A lone tryptophan sits in a helix near the N-terminus of the target, an Smr domain-containing protein from Candidatus Uhrbacteria. The binder is a nanobody, numbered sequentially along its chain rather than by an antibody scheme. All structures and binding effects described here are predicted, not measured.

Target: MEEDTSVLLWAAEEGDVPILDLHGMRGVEARHVLESFLHHHYLQGERVVRIVHGRGDGILRQEVHHLLSHIHFVDQFQDATHPALVGAVTVALFYSSQSK

Starting nanobody: QVQLQESGGGLVMTGGSLRLSCAVSGRTFSTAAVAWFRQAPGKEREFVSGMGWRSGFTYSADSVKDRFTISRDKTKNTVYLQMNSLKPEDTAVYYCAARAGRYDGGTLTGDLDVYWGQGTQVTVSS

Each mutant is made from the template, the best design so far, and compared with it. Changes are always in the binder. The first template is the starting nanobody, which has no reliable modelled placement on the target.

## Mutant 1

Problem: What does G50->D, an added acid in CDR2, do?

Solution: It is predicted to be harmful. Neither design docks reliably, so no contact explains why.

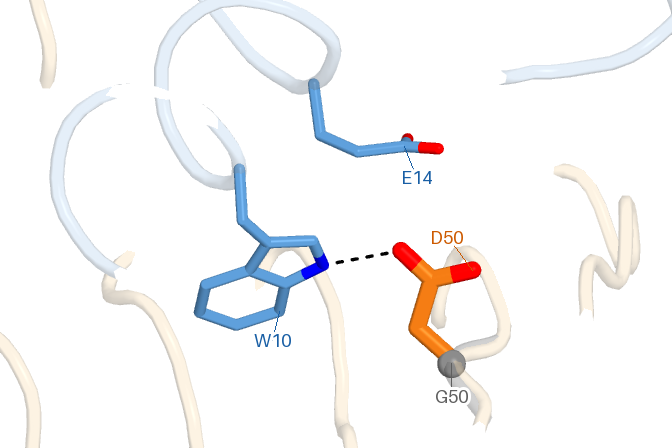
G50->D near target W10 and E14, with the old side chain gray, the new one orange and target residues blue. Dashes in these pictures mark polar contacts in a single prediction; some don't hold up in repeat predictions, and the text doesn't count them.

## Mutant 2

Problem: How does R99->L in CDR3 fare?

Solution: It comes out behind in the prediction. Trading positive charge for a hydrophobic branch leaves the binding position unresolved.

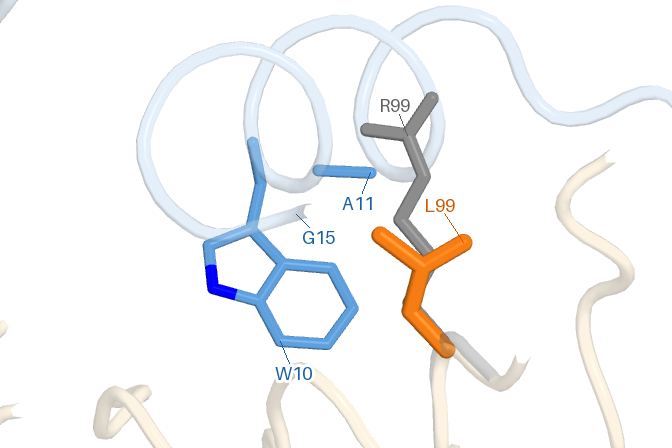
R99->L with target W10, A11 and G15.

## Mutant 3

Problem: What about R99->P?

Solution: The predicted effect is negative. Proline restricts the backbone, but without a trustworthy complex the cause is unclear.

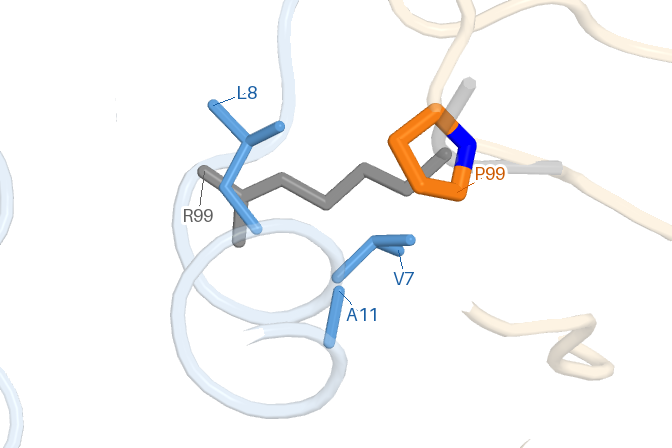
R99->P with target V7, L8 and A11.

## Mutant 4

Problem: How does the aromatic option, R99->Y, compare?

Solution: It is inferior by the score, and placement remains uncertain. Arginine outranks every replacement tried here and stays.

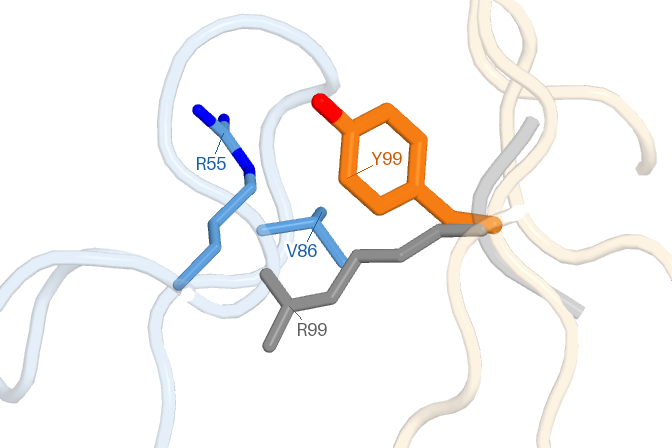
R99->Y with target R55 and V86.

## Mutant 5

Problem: What follows from G50->Q, which is polar but uncharged?

Solution: The mutant falls behind in the prediction, still without a dependable pose. Aspartate's charge is therefore probably not the whole difficulty at this position.

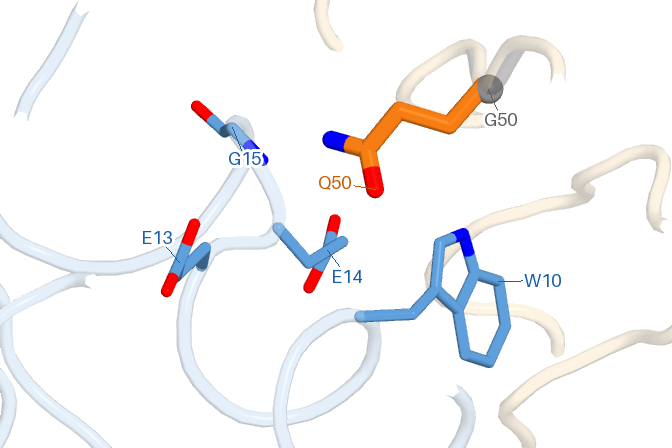
G50->Q with target W10, E13 and E14.

## Mutant 6

Problem: F57->E swaps a CDR2 ring for an acid. What happens?

Solution: The change is predicted to be harmful. There is no credible interface from which to read a reason.

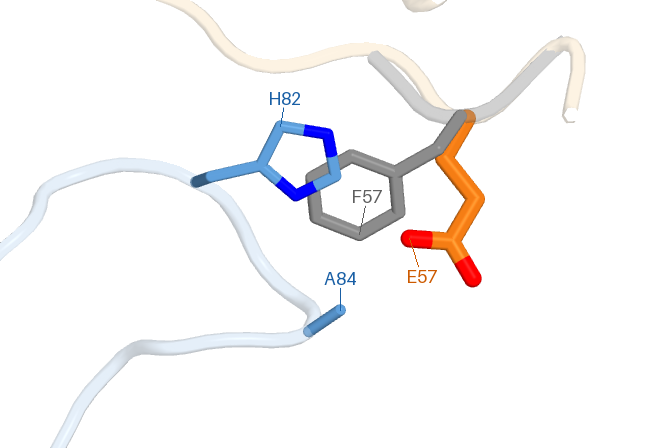
F57->E with target H82 and A84.

## Mutant 7

Problem: What is the effect of G52->R in CDR2?

Solution: The predicted effect is negative. A long, charged side chain replaces glycine, and docking stays unsettled.

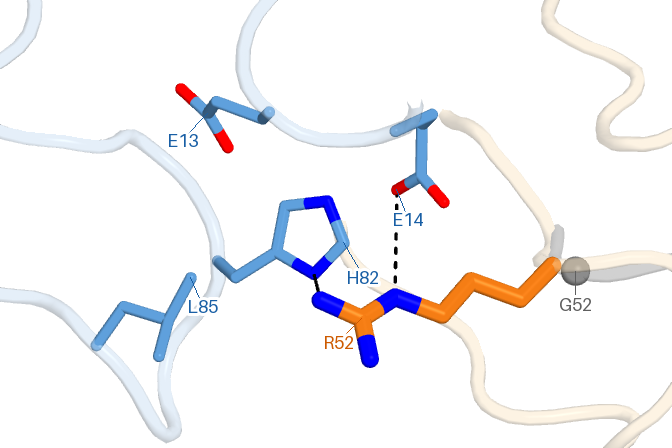
G52->R with target E13, E14 and H82.

## Mutant 8

Problem: What is the effect of A32->R in CDR1?

Solution: It is predicted to be helpful. The nanobody now has a credible pose, with R32 resting against target E3. Positive charge plausibly suits this acidic end of the target. This mutant becomes the template.

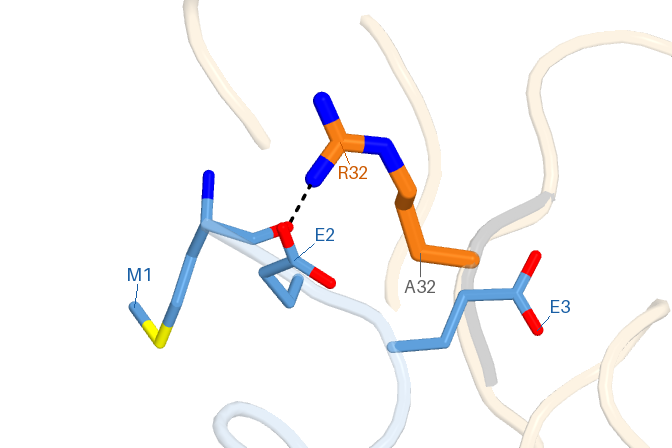
A32->R with target M1, E2 and E3.

## Mutant 9

Problem: How does S55->D in CDR2 compare with the new template?

Solution: It is inferior by the score. Serine hydrogen-bonds to target E3 and D4, and its backbone also bonds to E3. Aspartate touches both and bonds to the D4 backbone, but gives up serine's bonds and sets its negative charge beside that of D4. Repulsion and the loss of a hydroxyl donor are likely causes.

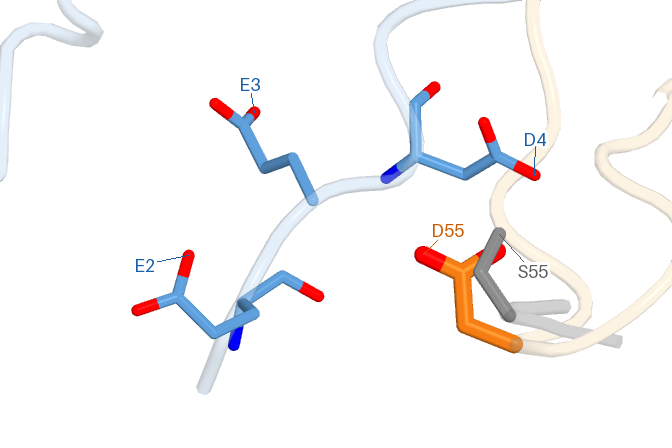
S55->D with target E2, E3 and D4.

## Mutant 10

Problem: What does F57->L, from aromatic to aliphatic, do?

Solution: It comes out behind in the prediction. Phenylalanine lies against target D4, V7 and L8, while leucine reaches only V7 and L8. Binder A33 gains contact with V7, but backbone hydrogen bonds disappear from binder F47 to target E14 and from binder W53 and S55 to target E3. The broad ring appears to help seat the whole interface.

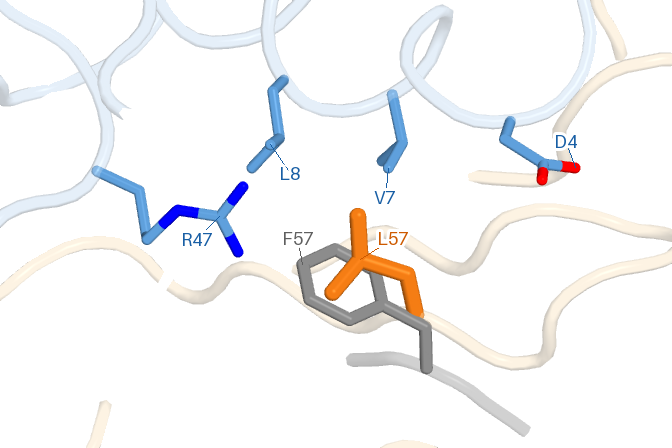
F57->L with target D4, V7 and L8.

## Mutant 11

Problem: How does G50->R fare?

Solution: It is predicted to be very harmful. Glycine just grazes target V7, and with arginine the reliable pose is lost. Aspartate, glutamine and arginine all rank below glycine, which suggests a shortage of room whatever the charge.

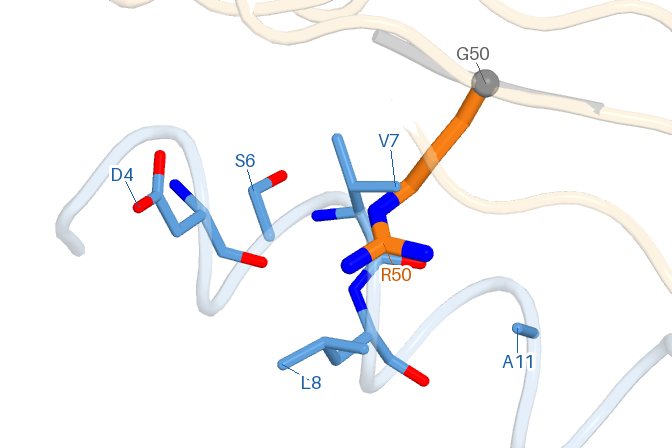
G50->R with target S6, V7 and L8.

## Mutant 12

Problem: What does F57->E do now that the template carries R32?

Solution: The predicted effect is strongly negative. The ring's contacts with target D4, V7 and L8 give way to an uncertain placement. A carboxylate is presumably a poor match for hydrophobic side chains next to an aspartate.

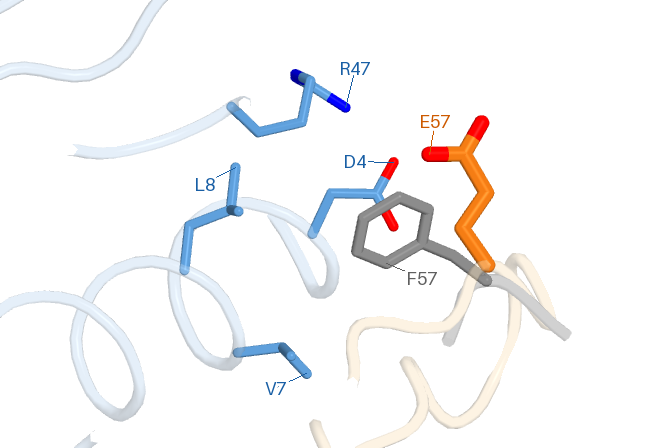
F57->E with target D4, V7 and L8.

## Mutant 13

Problem: A33->S adds a hydroxyl in CDR1. What is the result?

Solution: The mutant is far superior by the score. Alanine leans on target W10, whereas serine hydrogen-bonds to target S6. Binder R99 gains a bond to the S6 backbone, and both R99 and binder L112 now touch target M1. The small polar group seems to settle CDR3 against the target too. S33 joins R32 in the template.

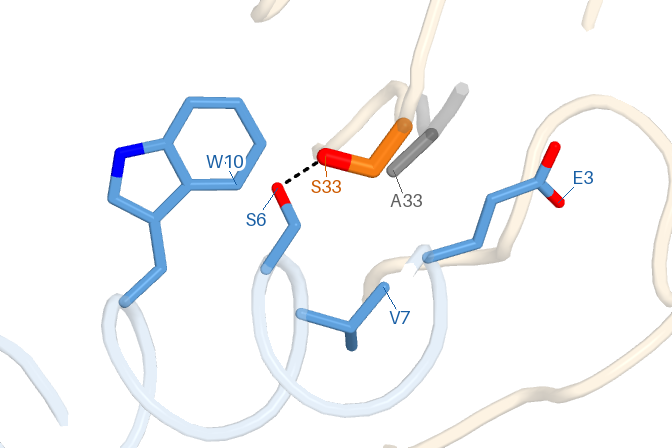
A33->S with target S6, V7 and W10.

## Mutant 14

Problem: What does R54->M in CDR2 do?

Solution: It is predicted to be harmful. Either residue bonds to target E3 through its backbone, so the local contact does not explain the result. Binder R99 does lose touch with target M1, and removing positive charge near the acidic N-terminus may also matter.

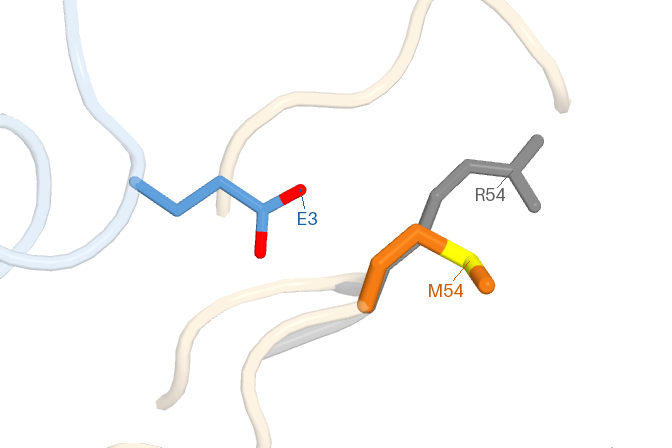
R54->M with target E3.

## Mutant 15

Problem: How does G52->W compare?

Solution: It comes out far behind in the prediction. Glycine lightly brushes target E3 and V7, and with tryptophan no dependable pose remains. As arginine also ranks lower here, the loop probably needs glycine's small size or flexibility.

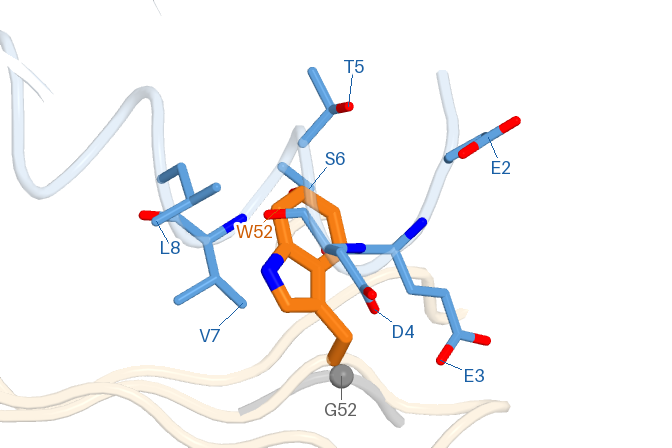
G52->W with target E3, D4 and V7.

## Mutant 16

Problem: What follows from A35->N in CDR1?

Solution: The predicted effect is large and negative. Alanine sits against target W10, while the asparagine mutant cannot be placed reliably. A larger, polar amide likely fits poorly against the indole ring.

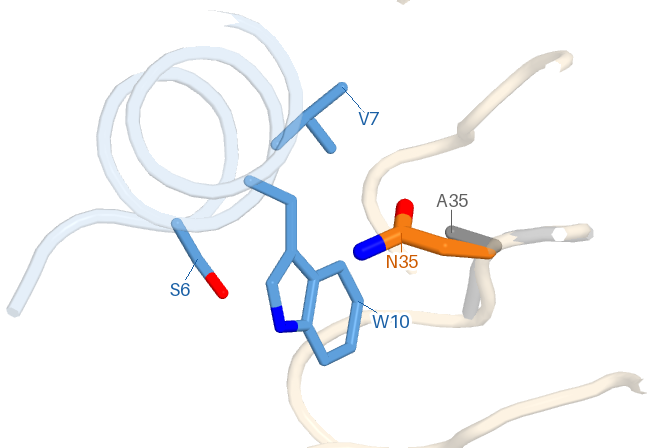
A35->N with target S6, V7 and W10.

## What the target wants

The best design is mutant 13, carrying A32->R + A33->S. It is far superior to the start by the score, and its interface is modelled with confidence.

Final nanobody: QVQLQESGGGLVMTGGSLRLSCAVSGRTFSTRSVAWFRQAPGKEREFVSGMGWRSGFTYSADSVKDRFTISRDKTKNTVYLQMNSLKPEDTAVYYCAARAGRYDGGTLTGDLDVYWGQGTQVTVSS

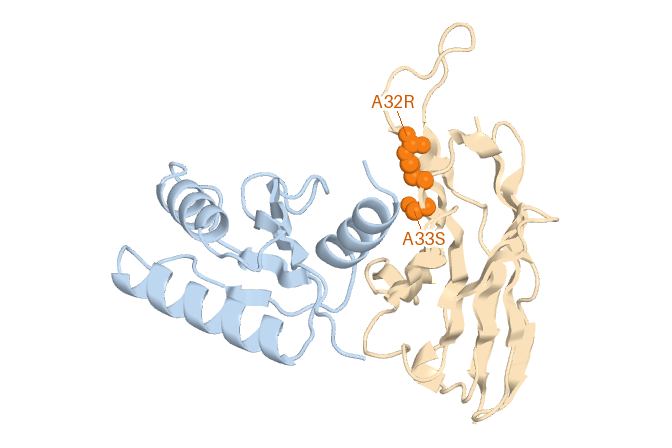
The final complex, with the target pale blue, the binder pale orange and the R32 and S33 side chains as orange spheres.

The predictions favor a binder that covers the target's N-terminal helix. Target W10 is surrounded by binder A35, F37, F47, A97, R99 and V114, a largely hydrophobic pocket in which position 35 seems best kept small and nonpolar. Target V7, L8 and A11 are covered by aromatic rings from binder F47, F57 and Y59, with phenylalanine preferred at 57 over leucine or glutamate.

Polar contacts flank this core. Binder S33 and R99 hydrogen-bond to target S6, and in the final model R32 bonds to the backbone of target M1. The backbone of binder W53, R54 and S55 holds target E3, and the S55 hydroxyl suits E3 and D4. Farther along the helix, framework R45 forms a salt bridge with target E14, though no mutant tests it.

The predictions thus favor arginine at binder positions 32, 54 and 99, serine at 33 and 55, and glycine at 50 and 52. They argue against bulk at those glycines, acids facing target D4, and an amide at 35 beside the tryptophan.